User: The target is DNA polymerase III subunit chi from Derxia: MTEVHFYTGVADPMRYACELIRRGVAKGRRLVVHDADRQRLARFDQALWTFEPLSFIPHVAAGDALAPRTPVILTPDGDAGPEALPHHEVLVNLGGEPKFFSRFDFLMEIVGRDPADAEAGRRRWKFYKDRGYRLEHHPQENKR

The starting nanobody, numbered sequentially rather than by an antibody scheme, is: EVQLVESGGGLVQAGGSLRLSCVASGITVGDSAMAWYRQPPGNERDWVATIFGSRKAYADSVKGRFTVSRDNAKNTLYLQMNSLEPEDTATYYCWDYGEKIWGQGTLVTVSS

Modelled complex:
């Protein structure tokens, strides 16, 4: 059901996620970005505001009045939070466990080179593998 | 036809305040993301602030001093500039991300 893609050894996870989001939106995809670490999610929000000069990738938090018509939603809680998610096409995970992931068609796991991040990513990989999800691995460690 | 017209620029002493306006026609200001940019003399245009819905973002150099806002009834985007410094001297432009258009700009000169 959910197809899981792991991007590992990523040098700059926030920039990588911004590129992924930009390409997804350009293809007409609707995306949810999750990070259980609220401070890290706030830093991602800031990065997305200025990622592409003279362009803006429409994005809001899950509870925003514009959420139903916005292609990119940021959330620390997902479907477990108080605000309903307006779409379930692509989930991009920056950190923490996205326990609500199974409602999505695609899950993109972005795993940085930081040792703690890599170890947490391996635990999530094992979780999906043990439950029979289709997994694709995209190692990025040779890229800057 | 879509048009953006900036106004409110002028000469002001350092430490002073100024409010810029950008009146839009042919678009509804509340429906798209809009921004302020500035071009210091002899330099490229630099991002200042963006507004989308209720959300706002600012360049580090203006955080705490500048506020972007909009008045949907007047179809107008504002930039409130406080604690102005000579480094804020620039031509200020309104930008609409949806239509990808600029206004003509309004000059702000901050003197010592």
């Amino acid at each position: 059901m959910t197809e899981v893609h792991f991007y590992t050894g990523v040098a700059d996870p926030m920039r990588y996620a911004c590129e992924l989001i930009r390409r997804g939106v350009a293809k007409g995809r609707r995306l949810v970005v999750h990070d259980a670490d609220r401070q890290r999610l706030a830093r991602f929000d800031q990065a997305l505001w200025t990622f592409e000069p003279l362009s803006f990738i429409p994005h809001v938090a899950a509870g925003d009045a514009l959420a139903p018509r916005t292609p990119v939603i940021l959330t620390p809680d997902g479907d477990a939070g108080p605000e309903a998610l307006p779409h379930h096409e692509v989930l991009v995970n920056l950190g923490g466990e996205p326990k609500f992931f199974s409602r999505f068609d695609f899950l993109m796991e972005i795993v940085g080179r930081d040792p703690a991040d890599a170890e947490a990513g391996r635990r999530r990989w094992k979780f999906y593998k043990d439950r029979g999800y289709r997994l694709e691995h995209h190692p990025q460690e040779n890229k800057r | 036809e879509v048009q953006l017209v900036e106004s409110g620029g002028g000469l002001v002493q350092a430490g002073g305040s100024l409010r810029l306006s950008c009146v839009a026609s042919g678009i509804t200001v509340g429906d798209s993301a809009m921004a302020w940019y500035r071009q210091p003399p002899g330099n490229e245009r630099d991002w200042v602030a963006t507004i989308f819905g209720s959300r706002k973002a600012y360049a580090d150099s203006v955080k705490g001093r500048f506020t972007v806002s909009r008045d949907n009834a007047k179809n107008t985007l504002y930039l409130q500039m406080n604690s102005l410094e000579p480094e804020d001297t620039a031509t200020y432009y309104c930008w609409d991300y949806g239509e990808k258009i600029w206004g003509q700009g309004t000059l702000v000169t901050v003197s010592s």

Expert: All structures and binding effects here are predictions, not measurements.

User: Does Gly53Arg in the binder's CDR2 strengthen or weaken the complex?

Expert: It is predicted to do neither, so the starting design remains the running best. Gly53 only grazes target Leu66, and the arginine candidate has no reliable pose to interpret.

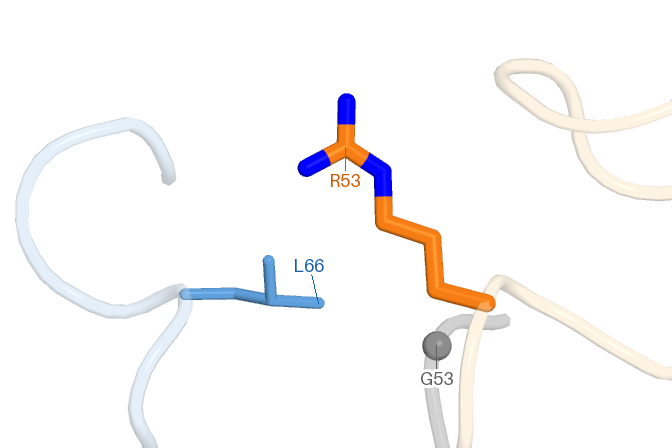
Gly53Arg near target Leu66, with the old residue gray, the new one orange and the target blue. Here and below, any dashes link polar atoms that lie close in one sampled model; a bond that most other predictions lack is treated as absent in the text.

User: Is Phe52Tyr/Arg55Phe/Tyr97His harmful or helpful?

Expert: Harmful, the predictions suggest. In CDR2, Phe52 lies against target Trp49, Phe56, Pro58, Val60 and Leu66, and Arg55 forms a salt bridge with target Asp45. In CDR3, Tyr97 covers target Leu54, Ser55 and Phe56. The new pose is uncertain, and no single mutation can be blamed.

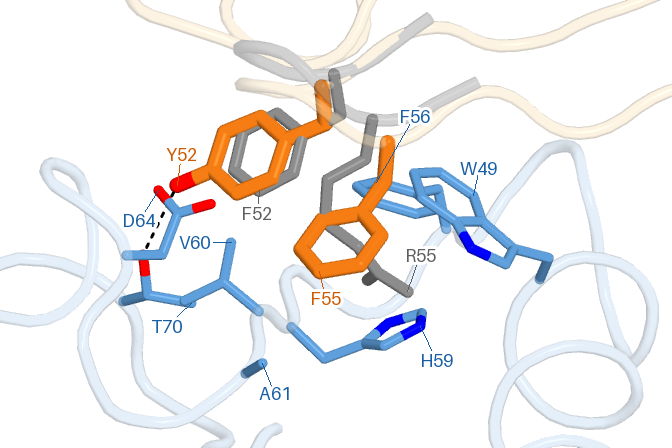
Phe52Tyr/Arg55Phe near target Trp49, Phe56, His59 and Val60.

User: Should Phe52Ile bind worse than the running best?

Expert: No, it is predicted to bind far better and becomes the running best. Ile52 keeps target Trp49, Phe56, Pro58 and Val60 but releases Leu66. The pose shifts: binder framework Trp47 moves from target Thr50 to Leu54 and Ser55, and binder Ser32 reaches target Arg69. A smaller, branched side chain may let the nanobody settle better on this hydrophobic patch.

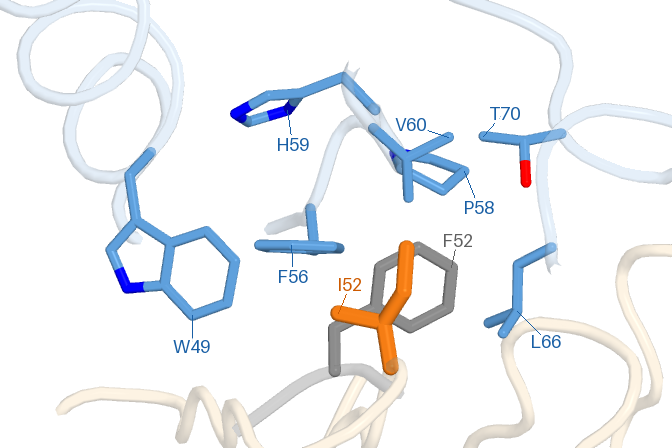
Phe52Ile among target Trp49, Phe56, Pro58, Val60 and Leu66.

User: Does adding Gly53Ser/Ser54Gly/Gly98Phe strengthen or weaken the complex?

Expert: It strengthens the modelled complex, and all three mutations join the running best. Ser53 gains a hydrogen bond to target Asp64, while binder position 54 has no steady contact either way. In CDR3, Phe98 rests on target Leu66 and Arg69, where glycine only brushed the arginine. Binder Trp47 also gains a backbone hydrogen bond with target Leu54. Any of these gains could help, but the mutations' contributions cannot be separated here.

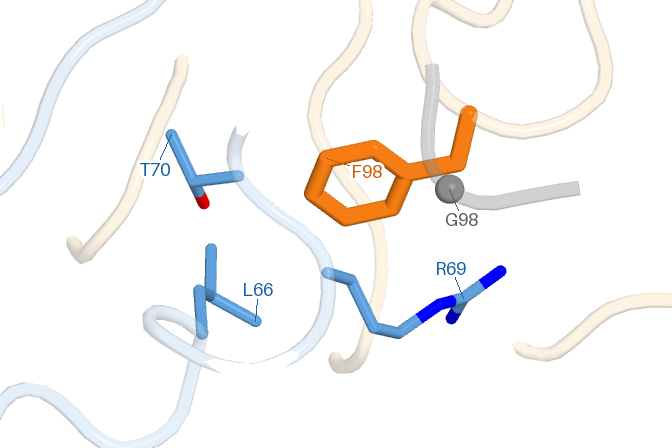
Gly98Phe beside target Leu66, Arg69 and Thr70.

User: Is Ser53Lys harmful or helpful?

Expert: Very harmful, by prediction. Lys53 trades serine's hydrogen bond for a salt bridge with target Asp64 and touches Leu66, but binder Ile52 loses target Val60. The long side chain may disturb neighboring packing despite its suitable charge.

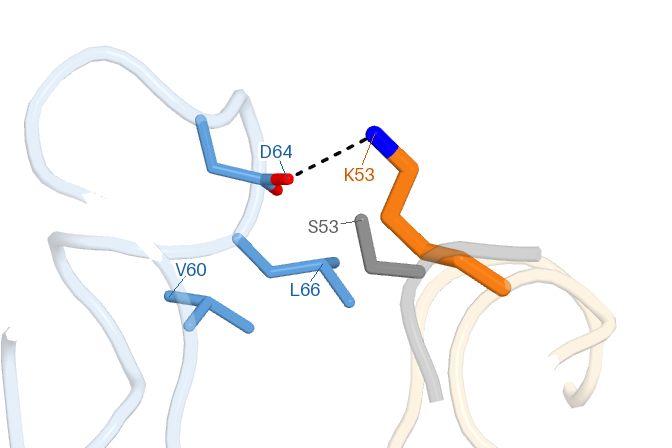
Ser53Lys near target Val60, Asp64 and Leu66.

User: Should Met34Leu/Ser53Gly/Phe98Glu bind worse than the running best?

Expert: Yes, it is expected to bind far worse. Met34 in CDR1 has no steady target contact, but the other mutations remove the hydroxyl that bonds to target Asp64 and the ring covering Leu66 and Arg69. Glutamate could in principle pair with that arginine, but no dependable pose supports this.

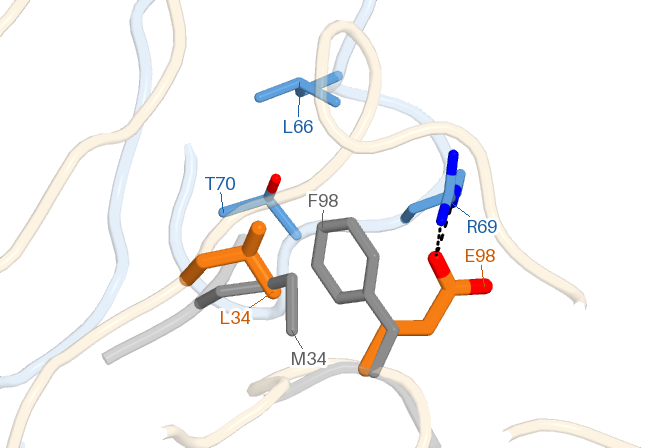
Met34Leu/Phe98Glu with target Leu66, Arg69 and Thr70.

User: Does Ala57Tyr in CDR2 strengthen or weaken the complex?

Expert: It weakens the predicted complex. Tyrosine touches target Trp49 and Phe56 as alanine does, but binder Ile52 loses both, and binder Arg55 loses Trp49. The large ring seems to displace its neighbors.

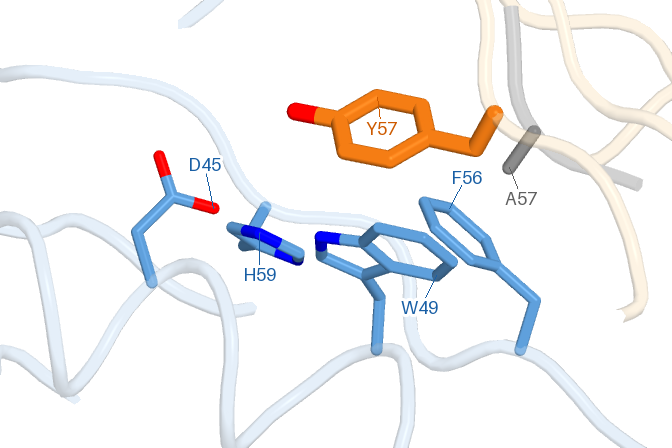
Ala57Tyr near target Asp45, Trp49, Phe56 and His59.

User: Is Phe98Ile harmful or helpful?

Expert: Strongly harmful to computed binding. Ile98 still meets target Arg69 but no longer reaches Leu66. Being hydrophobic appears insufficient here, whereas a broad ring can span both residues.

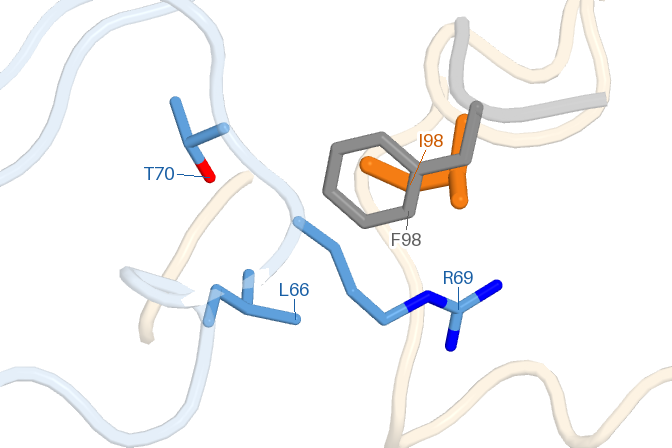
Phe98Ile beside target Leu66, Arg69 and Thr70.

User: In deciding what to keep, should we expect Arg55Gly to bind worse than the running best?

Expert: Yes, far worse in the predictions. Glycine can supply neither arginine's salt bridge to target Asp45 nor its packing against Trp49. Those losses are a likely cause, though this candidate cannot be placed with confidence.

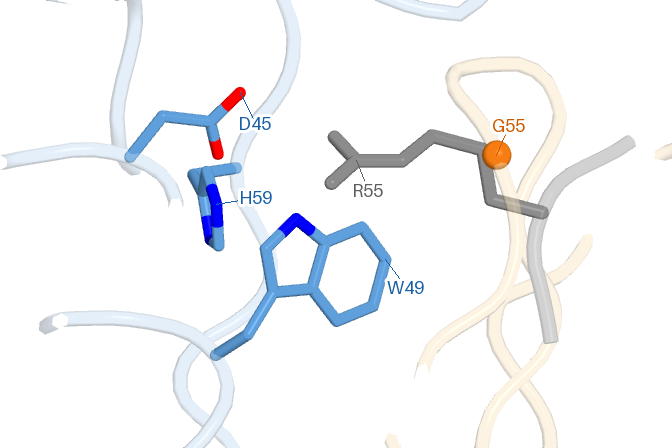
Arg55Gly near target Asp45, Trp49 and His59.

User: Does Ser53Pro strengthen or weaken the complex?

Expert: It is predicted to weaken it greatly. Proline lacks the hydroxyl that bonds to target Asp64 and restricts the backbone, possibly distorting CDR2. No trustworthy pose is available to check either explanation.

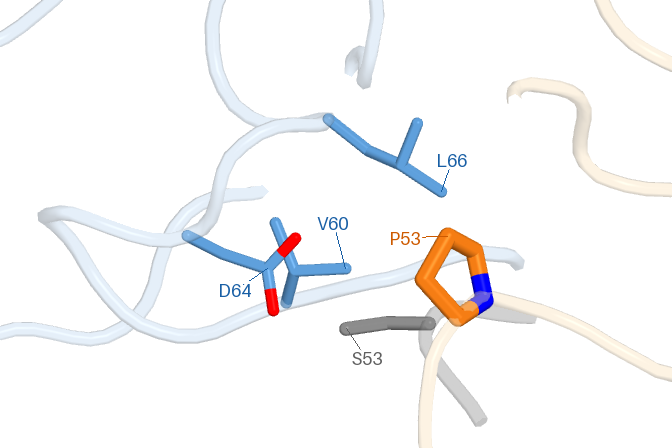
Ser53Pro laid onto the earlier design's pose, near target Val60, Asp64 and Leu66.

User: Is Ser32Gly/Arg55Thr/Lys56Arg harmful or helpful?

Expert: Very harmful, as modelled. Thr55 keeps target Trp49 but loses the salt bridge to Asp45, and binder Trp47 parts from target Leu54. Binder positions 32 and 56 make at most glancing contact before or after. The lost charge pair is a plausible cause, although it is not isolated.

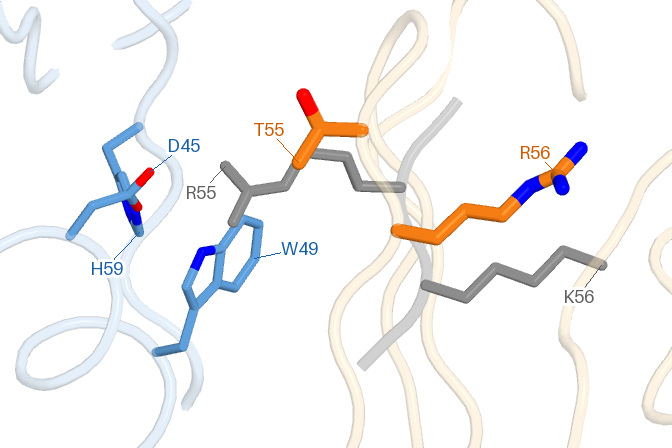
Arg55Thr/Lys56Arg near target Asp45, Trp49 and His59.

User: Should Ile52His/Ser53Gly/Phe98Gly bind worse than the running best?

Expert: Yes, predicted binding is much worse. A more polar histidine replaces the isoleucine on the target's hydrophobic patch, and the side chains meeting target Asp64, Leu66 and Arg69 from positions 53 and 98 disappear. Each could matter, but the new arrangement is unresolved.

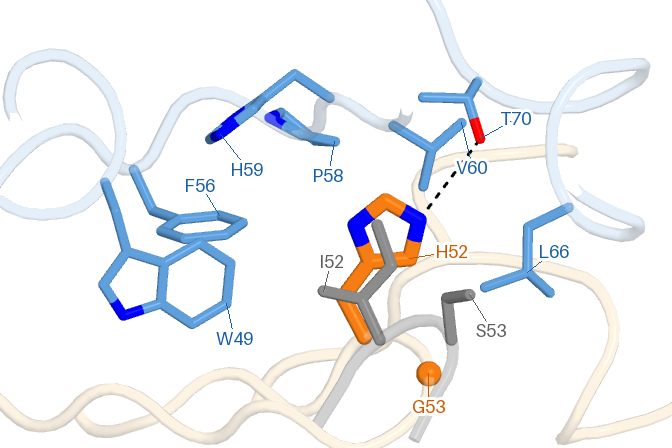
Ile52His/Ser53Gly near target Trp49, Phe56, Pro58 and Val60.

User: Does Thr50Trp in CDR2 strengthen or weaken the complex?

Expert: It sharply weakens the computed complex. Threonine touches target Phe56, and tryptophan adds Trp49 and His59. However, binder Asp46 loses target Leu54, and binder Trp47 loses its backbone bond to that leucine. The added bulk may pry the framework away.

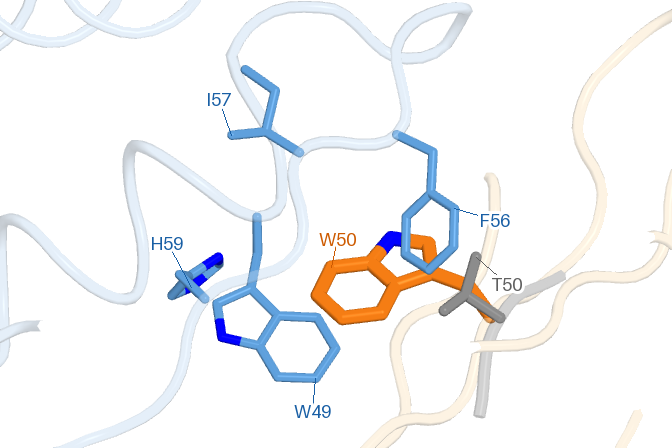
Thr50Trp among target Trp49, Phe56, Ile57 and His59.

User: Is Asp31Asn/Ser53Gly/Lys56Thr harmful or helpful?

Expert: Very harmful, according to the predictions. Asn31 in CDR1 preserves the backbone hydrogen bond to target Arg69, and binder position 56 gives up only a faint touch on target Trp49. Gly53 loses the bond to target Asp64, while binder Phe98 slips off target Leu66. This suggests a role for Ser53 without proving it.

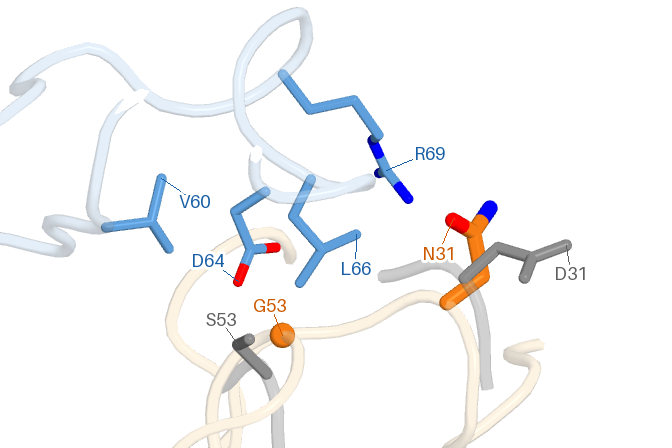
Asp31Asn/Ser53Gly with target Val60, Asp64, Leu66 and Arg69.

User: Should Ile52Leu bind worse than the running best?

Expert: Yes, it is expected to bind worse. Leucine meets the same four target residues, but binder Trp47 loses its backbone bond with target Leu54 and picks up target Pro53. Where the side chain branches may affect how the whole nanobody sits.

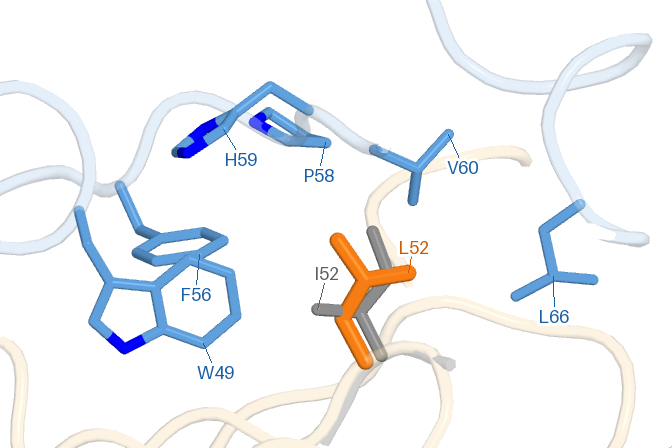
Ile52Leu among target Trp49, Phe56, Pro58 and Val60.

User: Does Thr50Tyr/Ile52Arg/Phe98Ser strengthen or weaken the complex?

Expert: It greatly weakens predicted binding. The mutations add bulk beside target Phe56, bring a charge to the hydrophobic patch and remove the ring over target Leu66 and Arg69. All seem unfavorable, but the pose is too uncertain to say more.

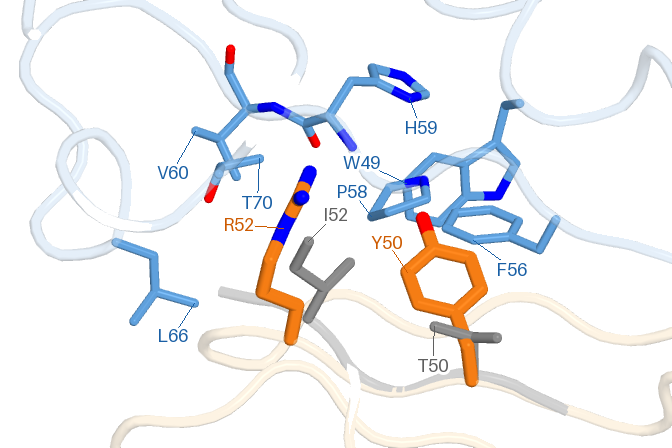
Thr50Tyr/Ile52Arg laid onto the earlier design's pose, near target Trp49, Phe56, Pro58 and Val60.

User: Is Asp31Tyr/Phe98Gly/Glu99Thr harmful or helpful?

Expert: Strongly harmful, as computed. Tyr31 retains the backbone bond to target Arg69, but Gly98 hardly reaches that arginine and leaves target Leu66, while Thr99 loses glutamate's salt bridge to the arginine. The loosened CDR3 grip probably explains the result.

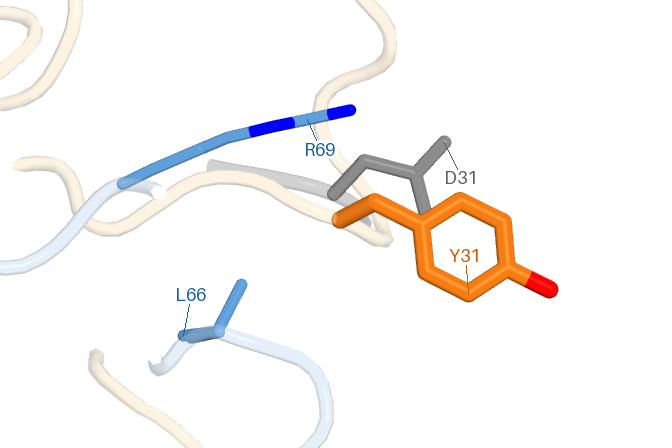
Asp31Tyr near target Leu66 and Arg69.

User: Should Thr50Ile bind worse than the running best?

Expert: Yes, it is predicted to bind far worse. Ile50 keeps target Phe56 and adds Trp49, but binder Ile52 loses target Phe56, and binder Trp47 loses both its packing and its backbone bond with target Leu54. Even a modestly larger, nonpolar replacement appears to upset the fit.

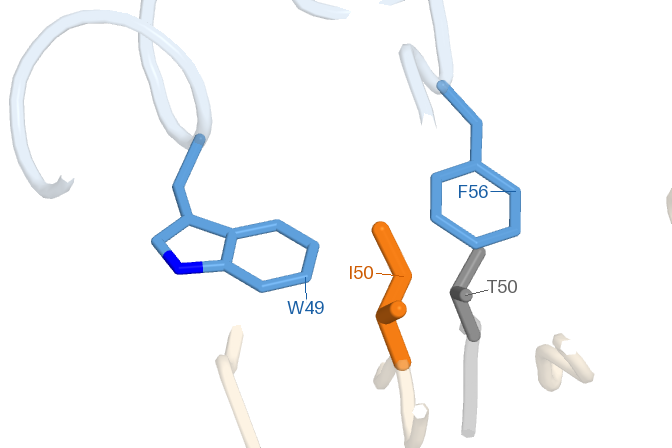
Thr50Ile beside target Trp49 and Phe56.

User: Which candidate is best overall?

Expert: The one carrying Phe52Ile/Gly53Ser/Ser54Gly/Gly98Phe. It is predicted to bind far better than the start, with moderate confidence in its modelled interface.

Its sequence is: EVQLVESGGGLVQAGGSLRLSCVASGITVGDSAMAWYRQPPGNERDWVATIISGRKAYADSVKGRFTVSRDNAKNTLYLQMNSLEPEDTATYYCWDYFEKIWGQGTLVTVSS

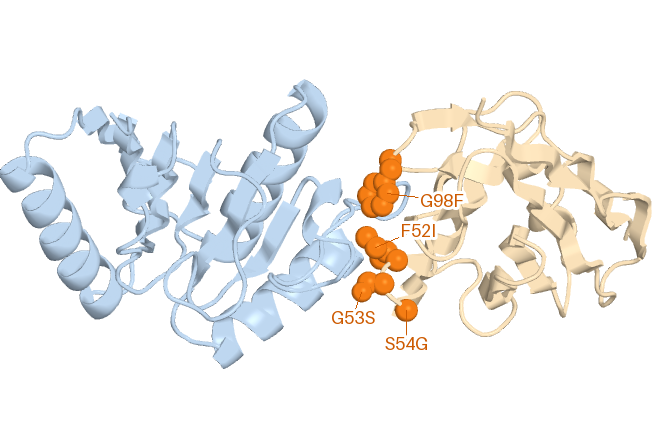
The whole final complex, with the target pale blue, the binder pale orange and side chains that differ from the start as orange spheres.

User: What does this target want from a binder?

Expert: The predictions favor a compact, branched hydrophobic residue at binder position 52, isoleucine over leucine or phenylalanine, against target Trp49, Phe56, Pro58 and Val60. Around it, they favor Arg55 pairing with target Asp45, a small polar Ser53 bonding to target Asp64, and an aromatic Phe98 spanning target Leu66 and Arg69. Binder Glu99 and the backbone of Asp31 also engage that arginine, though neither position is tested alone.

They disfavor enlarging binder Thr50 or Ala57, replacing Ser53 with lysine or proline, and giving up Arg55 or Phe98. The backbone bond between binder Trp47 and target Leu54 looks worth preserving, since several candidates that lose it have weaker predicted binding even while gaining contacts elsewhere.